# Designing a minibinder against a Bifidobacterium MerR-family DNA-binding transcriptional regulator

Target sequence: MSTQKWHSIGEASLYCGLPESTLRYYEDVGIIEPIARDPQSGHRAYSDADLQSLLIISCLSATGMSLAKMKEYMANRERGKAGASTEIELLQDQKRLLEEEQRFLQAREEYVALKINYWQAVSAGDDAEASRIGSLAEEKVKRLSHWHDSPAPETKPTTKHDISTT

Starting binder sequence: MFEEYKKIEREADKELNKIYKEKGVTEEEMLEYMRQFVFLFQKGAKIFRKADARGEASEELLEDIRKSYQEFFEELKAQ

A model of the two together, with the target as the first chain:
């Protein structure tokens, strides 16, 4: 064991923001290299390099990256130029997934905003505006219900939106 | 207060693993629950670290963190 500063699993957990059982699991499945053991206690002893690796894993996990992709990323991390194209592809794939999640989140936020406006119109006694907004909200429901099927539903060319009549 | 806080974390961690076994979750389900728990775990750790650095960590603060974990576990068990 080198004379470098060593950290307990509890300290590593606090540093990287991952539960201790998660740290053990990541070691068990091979995302990180086996952690050194203190020869006197037998406890895991994390180096500064181990902490940096765990920080990277914590960030990748926060993006929603799958276990298999995180493992591949970490396996190539030290290859420099030789591993760069693989790392770029893994991150581009994750970026594309995050962009899809962002579009879905935005669609859900737009629906909530319409429902707020609907109830504001109801509160003001503006029945025509409430009916108009209600029709717009129904189109958003259809889009959200079929999010994984296809692009957004076609916009209907209507001049009047009355929930009771349309 | 650090040791008391770590006890709360370890108890929550143990409870989550017990839930995995009791529900018979798949690996995919376990990873999803683990991701959800990590979010809450990081929030609790941040709250504790800030309070502890200021000398303001208290048993009331620790109990609030413990309750947030318990609420998560009750919701998880109901799924």
């Amino acid at each position: 064991m080198s004379t470098q500063k060593w950290h307990s699993i509890g300290e590593a957990s606090l540093y990287c923001g991952l539960p201790e059982s998660t740290l053990r699991y990541y070691e068990d499945v091979g995302i990180i290299e086996p952690i050194a053991r203190d020869p006197q206690s037998g406890h895991r002893a994390y180096s500064d390099a181990d902490l940096q690796s765990l920080l990277i894993i914590s960030c990748l996990s926060a993006t929603g990256m799958s276990l298999a992709k995180m493992k591949e990323y970490m396996a190539n991390r030290e290859r420099g130029k030789a591993g760069a194209s693989t790392e770029i592809e893994l991150l581009q794939d994750q970026k594309r997934l995050l962009e899809e999640e962002q579009r879905f989140l935005q669609a859900r936020e737009e629906y909530v905003a319409l429902k707020i406006n609907y109830w504001q119109a109801v509160s003001a006694g503006d029945d025509a505006e409430a009916s108009r907004i209600g029709s717009l909200a129904e189109e958003k429901v259809k889009r959200l219900s079929h999010w994984h099927d296809s692009p957004a539903p076609e916009t209907k060319p209507t001049t009047k939106h009355d929930i009771s009549t349309t | 207060m650090f040791e008391e806080y770590k006890k709360i974390e370890r108890e929550a961690d143990k409870e989550l693993n017990k839930i995995y076994k009791e529900k018979g979750v798949t690996e995919e389900e376990m990873l999803e629950y683990m991701r959800q728990f990590v979010f809450l775990f990081q929030k609790g750790a941040k709250i504790f670290r800030k309070a502890d650095a200021r000398g303001e960590a208290s048993e009331e603060l620790l109990e609030d963190i413990r309750k947030s974990y318990q609420e998560f576990f009750e919701e998880l068990k109901a799924q």

All structures and binding effects described here were computed, and none was measured.

## Around the target's Glu20 and Ser21

Round 1 tried R10Y+R35Y, which probably made a far worse binder. Arg10, on the binder's first helix, had formed a salt bridge with the target's Glu20, while Arg35 on the second helix only grazed the target's Ser61 and Gly64. The variant could not be placed reliably. Tyrosine cannot replace a positive charge, so the lost bridge was a plausible cause, but neither change was tested alone.

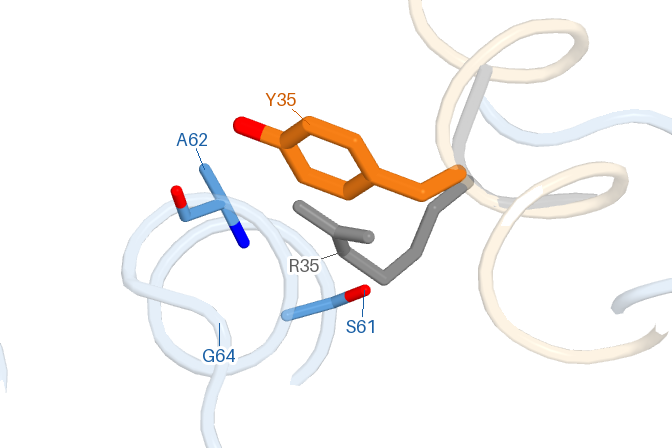
R35Y overlaid on the earlier pose near the target's Ser61, Ala62 and Gly64, with the old side chain gray, the new one orange and target residues blue. The close-ups each come from a single predicted structure, whose polar contacts are dashed; the text counts only contacts that most of the models share.

With D13E+R49Q in round 2, predicted affinity fell. The binder's Asp13 had hydrogen-bonded to the target's Ser21, including its backbone. The longer glutamate kept those bonds but brought its charge close to the target's Glu20. On the binder, Gln49 lost arginine's hydrogen bond to the target's Leu14 backbone, and Asn17 let go of Ser21. Either change could have been responsible.

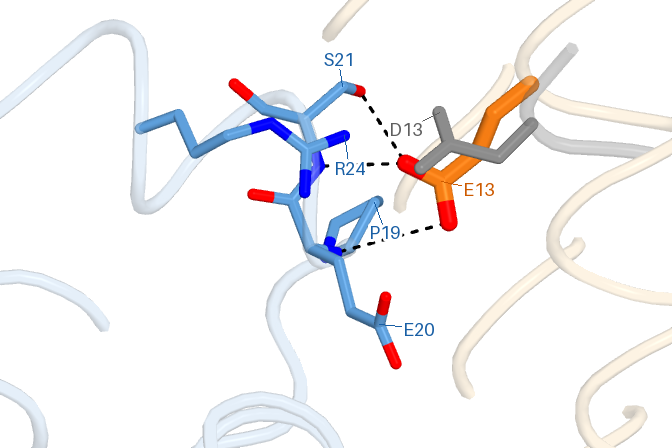
D13E beside the target's Pro19, Glu20, Ser21 and Arg24.

## Against the target's Tyr25

After M34W in round 3, the model showed a loss in affinity relative to the working design, still the starting sequence. Met34, on the binder's second helix, had rested against the target's Thr22 and Tyr25. No dependable pose emerged with tryptophan, whose rigid rings may have been too bulky for a space that flexible methionine could fit.

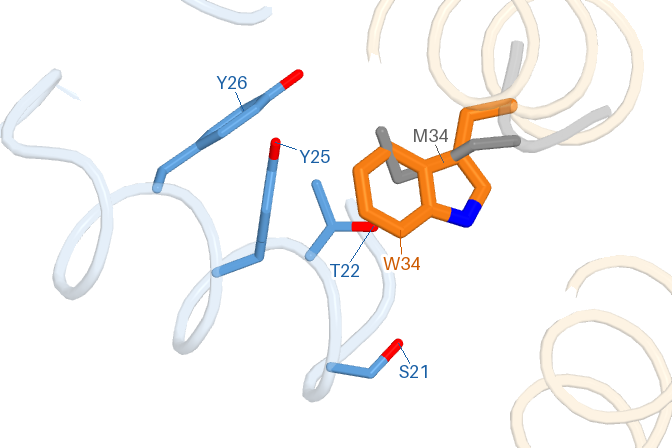
M34W with the target's Ser21, Thr22, Tyr25 and Tyr26.

Predicted binding after E27F in round 4 was worse than that of the working design. Glu27, earlier on the same binder helix, had hydrogen-bonded to the target's Tyr25. Phenylalanine's side chain cannot do that, which may explain the result, although the variant's placement was uncertain.

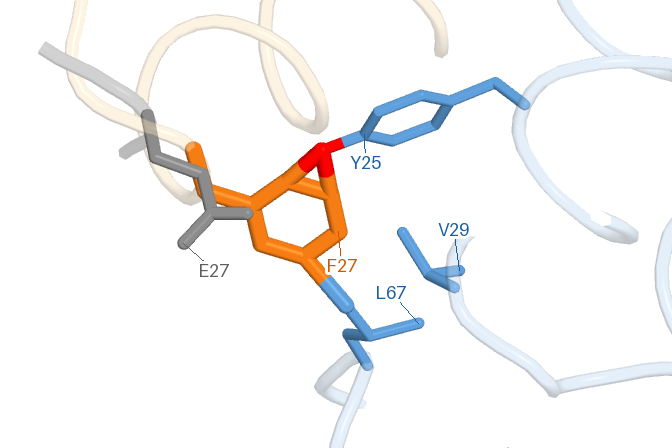
E27F near the target's Tyr25, Val29 and Leu67.

## The target's Gly17 to Pro19 loop

Round 5's F41L was predicted to be strongly affinity-reducing. Phe41, on the binder's second helix, had lain across the target's Gly17, Leu18 and Pro19, and leucine gave no trustworthy complex. Glycine leaves the backbone exposed and proline packs well against aromatic rings, so this loop probably needed a flat face as well as hydrophobicity.

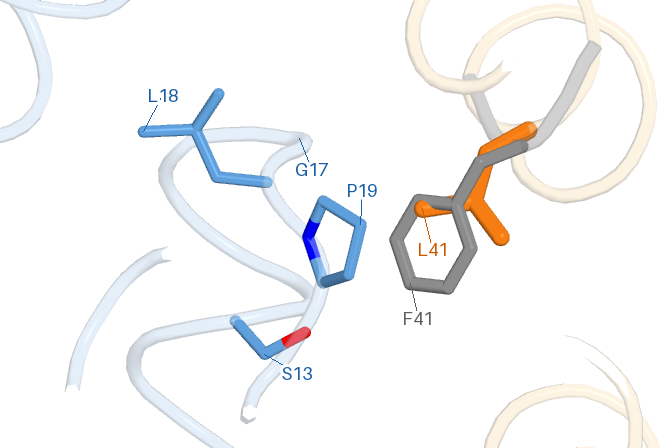
F41L at the target's Ser13, Gly17, Leu18 and Pro19.

In round 6, F41H probably gave a worse binder. Histidine kept a flat ring at this position, but a smaller and more polar one. The model could not settle on a pose, suggesting that aromaticity alone was insufficient.

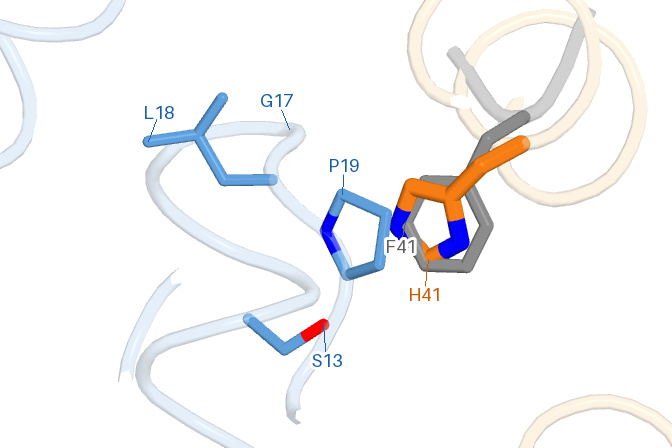
F41H facing the target's Ser13, Gly17, Leu18 and Pro19.

With F41P in round 7, computed affinity fell steeply. Again the binder had no convincing placement. Proline removed the ring that covered the loop and, lacking a backbone NH, may also have distorted the binder's helix.

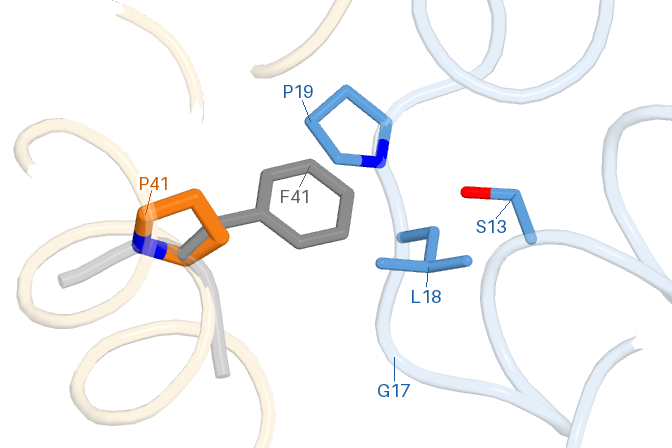
F41P overlaid on the earlier pose, with the target's Ser13, Gly17, Leu18 and Pro19.

After L31K+F41A in round 8, the binder was expected to lose affinity. Its Leu31 had packed against the target's Tyr25 and Leu67, whereas lysine found no lasting partner. Ala41 reached only Pro19 of the loop. The binder shifted, gaining contacts near its N-terminus while loosening its hold on the target's Ser21. Two hydrophobic contacts had been cut back together, so their costs could not be separated.

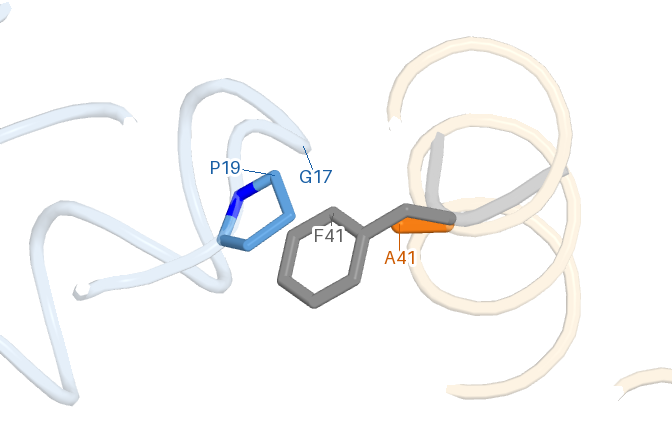
F41A by the target's Gly17 and Pro19, with the old binder overlaid on the new pose.

## The target's Tyr25 and Val29

Modelled binding after E27Q in round 9 was on par with the working design, so the change was not kept. The binder's Gln27 made a backbone hydrogen bond with the target's Tyr25 and touched Val29 and Leu67. Elsewhere, the binder's Arg35 gained a bond to the target's Ser61, while its Asn17 lost the one to Ser21. Considering round 4 too, polarity seemed more useful here than charge.

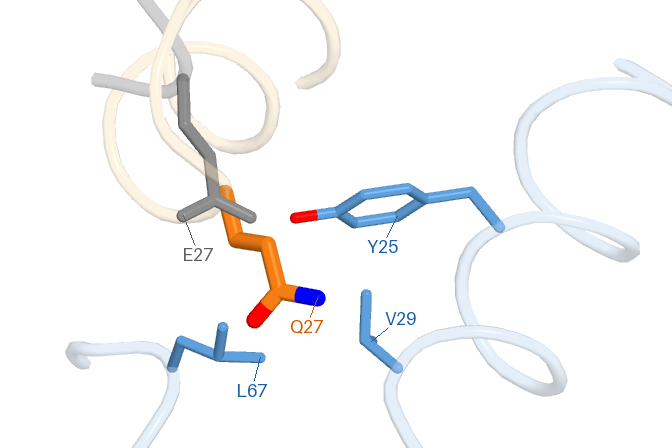
E27Q among the target's Tyr25, Val29 and Leu67.

## The binder's first helix

Round 10's K6E was predicted to be affinity-enhancing, and it became the working design. The binder's Lys6 had hydrogen-bonded to the target's Gly10 backbone and formed a salt bridge with Glu20, yet Glu6 made no persistent contact. The pose moved: the binder's Glu27 and Leu31 gained backbone hydrogen bonds with the target's Tyr25, and Glu27 met Val29. Other contacts disappeared, including the binder's Asn17 bond to Ser21. Reseating may have helped, but the contacts did not clearly explain the gain.

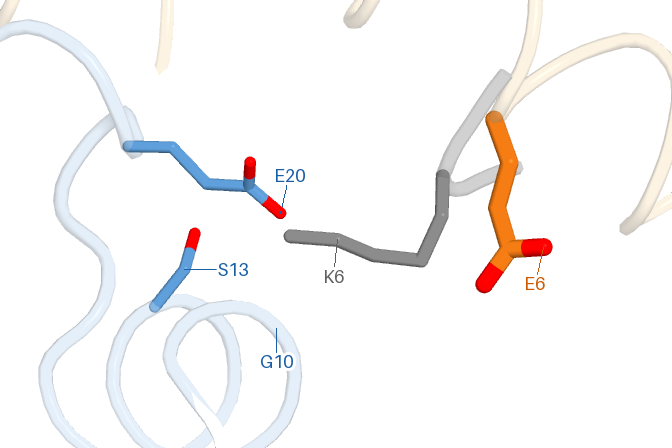
K6E near the target's Gly10, Ser13 and Glu20.

Adding N17Q in round 11 was probably neutral, and it was not retained. Glutamine's extra methylene let this binder position reach the target's Ser21, packing against it and restoring a hydrogen bond. However, the pose shifted and the newly gained Tyr25 and Val29 contacts were lost, perhaps cancelling the benefit.

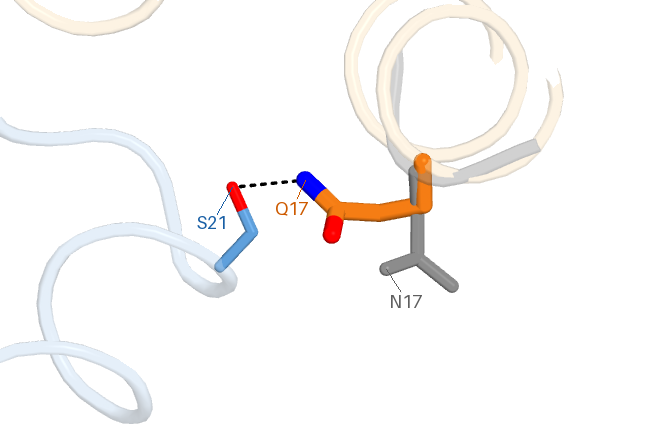
N17Q and the target's Ser21, with the old binder overlaid on the new pose.

## From the target's Ser21 to Tyr25

With M34D in round 12, predicted affinity dropped sharply. In the working design, the binder's Met34 covered the target's Ser21, Thr22 and Tyr25. Aspartate left all three and merely brushed the target's His161 in a shifted pose. A short, charged side chain was probably a poor match for a site that tryptophan may have overfilled.

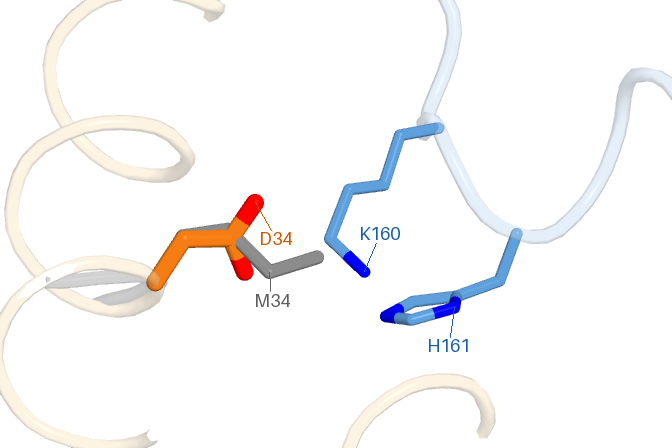
M34D near the target's Lys160 and His161, with the old binder overlaid on the new pose.

After D13E+L31S in round 13, the model showed a large loss in affinity. The binder's Asp13 had held the target's Ser21, and its Leu31 had packed against Tyr25, Leu67 and Met70. Serine offered little hydrophobic surface in exchange, but with two changes and no reliable pose, the cause was unresolved.

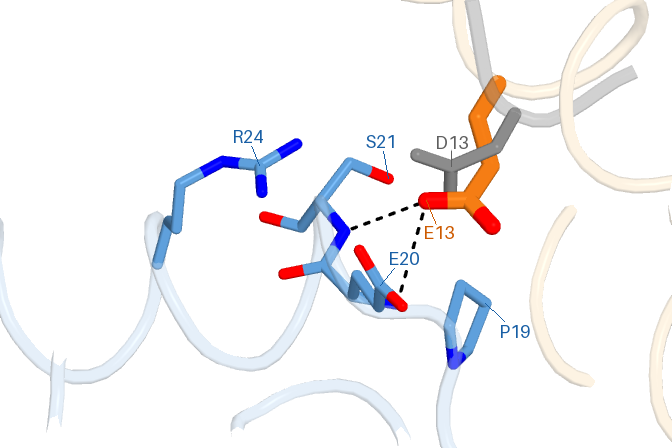
D13E shown with the target's Pro19, Glu20, Ser21 and Arg24.

Predicted binding after D13E alone, in round 14, was far worse than that of the working design. The binder's Glu13 still hydrogen-bonded to the target's Ser21 and added contacts with Pro19 and the Glu20 backbone. But it no longer packed against Ser21, and neither did the binder's Met34. Aspartate's shorter reach apparently suited this spot, and this change could suffice for a large loss without L31S.

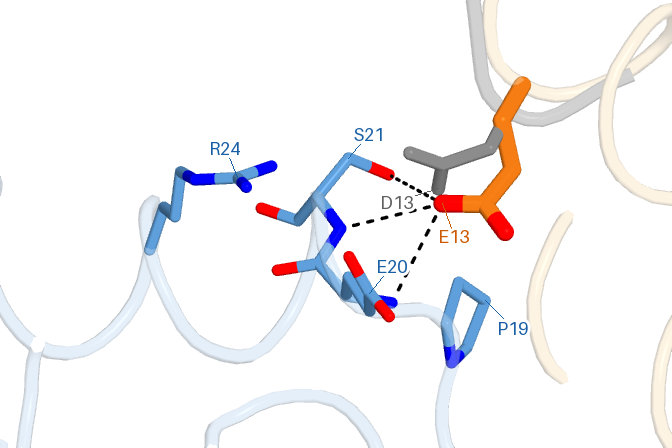
D13E next to the target's Pro19, Glu20, Ser21 and Arg24.

## The target's Leu14 and the adjoining loop

Round 15 revisited F41H, now alongside K6E, and it was predicted to be strongly affinity-reducing. The binder's His41 touched the target's Gly17 and Pro19 but missed Leu18. The pose shifted, bringing the binder's Glu6 near the like-charged Glu20 of the target and breaking the backbone bonds with Tyr25. As in round 6, the smaller polar ring seemed an inadequate cover for the loop.

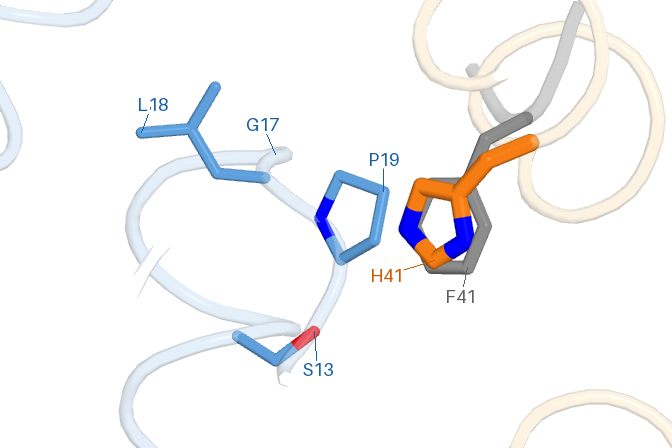
F41H against the target's Ser13, Gly17, Leu18 and Pro19.

In round 16, A45L probably made a better binder, and it joined K6E in the working design. Ala45, one helical turn beyond the binder's Phe41, had made no stable contact, and leucine only skimmed the target's Leu14 and Gly17. In the new pose, though, the binder's Phe2 and Glu6 packed against Leu14 and its Arg49 bonded to that residue's backbone. The benefit may have been indirect, outweighing the loss of round 10's Tyr25 and Val29 contacts.

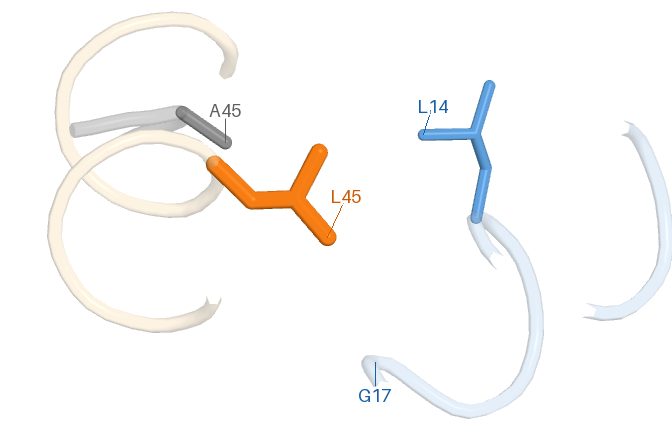
A45L beside the target's Leu14 and Gly17.

With F41K in round 17, computed affinity fell a long way. The binder's Phe41 had still spanned the target's Gly17, Leu18 and Pro19, and lysine yielded no credible pose. A flexible, charged chain presumably could not stand in for the nonpolar ring.

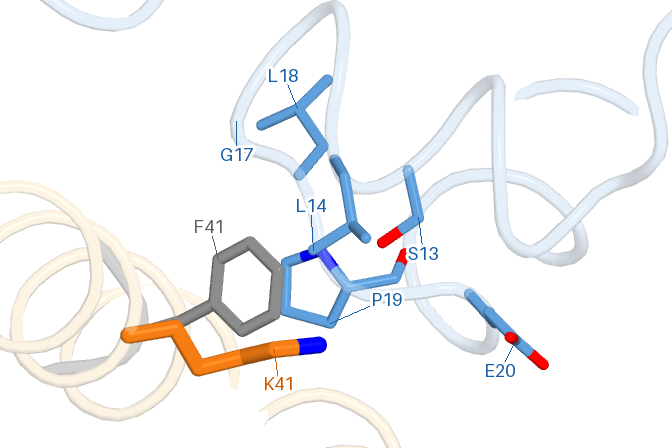
F41K overlaid on the earlier pose, with the target's Ser13, Leu14 and Gly17 through Glu20.

## The target's Ser21 and the binder's third helix

After N17Q+L76I in round 18, the binder showed a predicted gain in affinity, and both changes were kept. Its Asn17 had scarcely reached the target's Ser21, whereas Gln17 packed against it and formed a hydrogen bond. Position 76, on the binder's third helix, had no sustained target contact before or after. Since N17Q had been neutral in an earlier background and L76I was never tried alone, neither could take the credit.

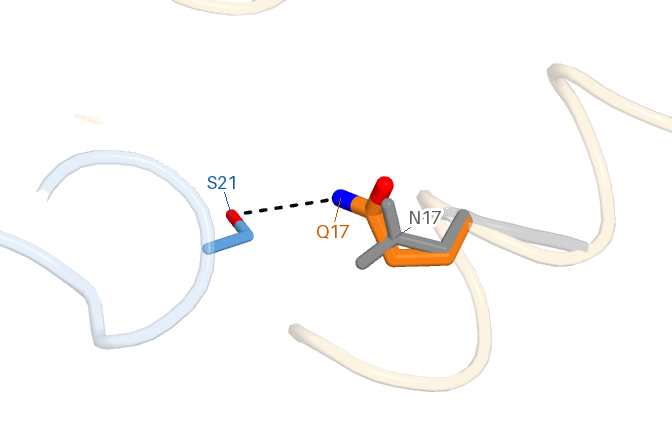
N17Q at the target's Ser21, with the old binder overlaid on the new pose.

## What this target wants from a binder

The best design carried K6E+N17Q+A45L+L76I. It was predicted to bind far better than the starting binder, with a confidently modelled interface.

Final binder sequence: MFEEYEKIEREADKELQKIYKEKGVTEEEMLEYMRQFVFLFQKGLKIFRKADARGEASEELLEDIRKSYQEFFEEIKAQ

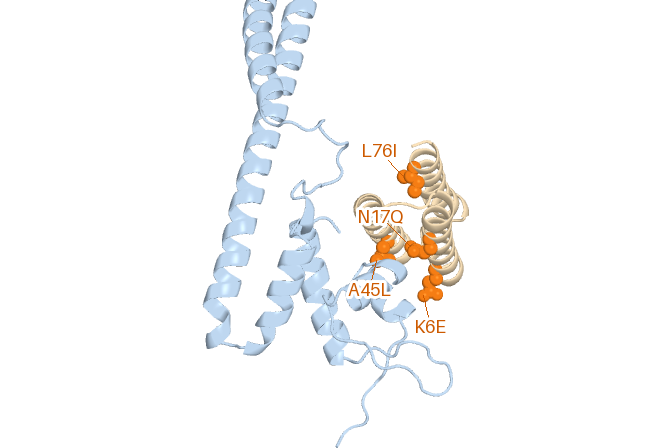
The whole final complex, with the target pale blue, the binder pale orange and side chains that differ from the start as orange spheres.

The predictions favored a hydrophobic face on the binder's second helix. Phe41 covered the target's Gly17 to Pro19 loop, supported by Phe37, Val38 and a backbone-directed hydrogen bond from Gln42. The binder's Met30, Leu31 and Met34 packed against the target's Tyr25, with glutamate or glutamine acceptable at binder position 27.

At the target's Ser21, they favored a short aspartate at binder position 13, accompanied in the best design by Gln17. Near the target's Leu14, they favored leucine over alanine at binder position 45 and glutamate over lysine at position 6, with the binder's Phe2 and Arg49 also making contact.

They argued against every tested replacement for the binder's Phe41, against tryptophan or aspartate at 34, against phenylalanine at 27 and against lengthening Asp13. Polar replacements for Leu31 and the removal of Arg10, Arg35 or Arg49 also fared poorly, although only ever in combination with other changes.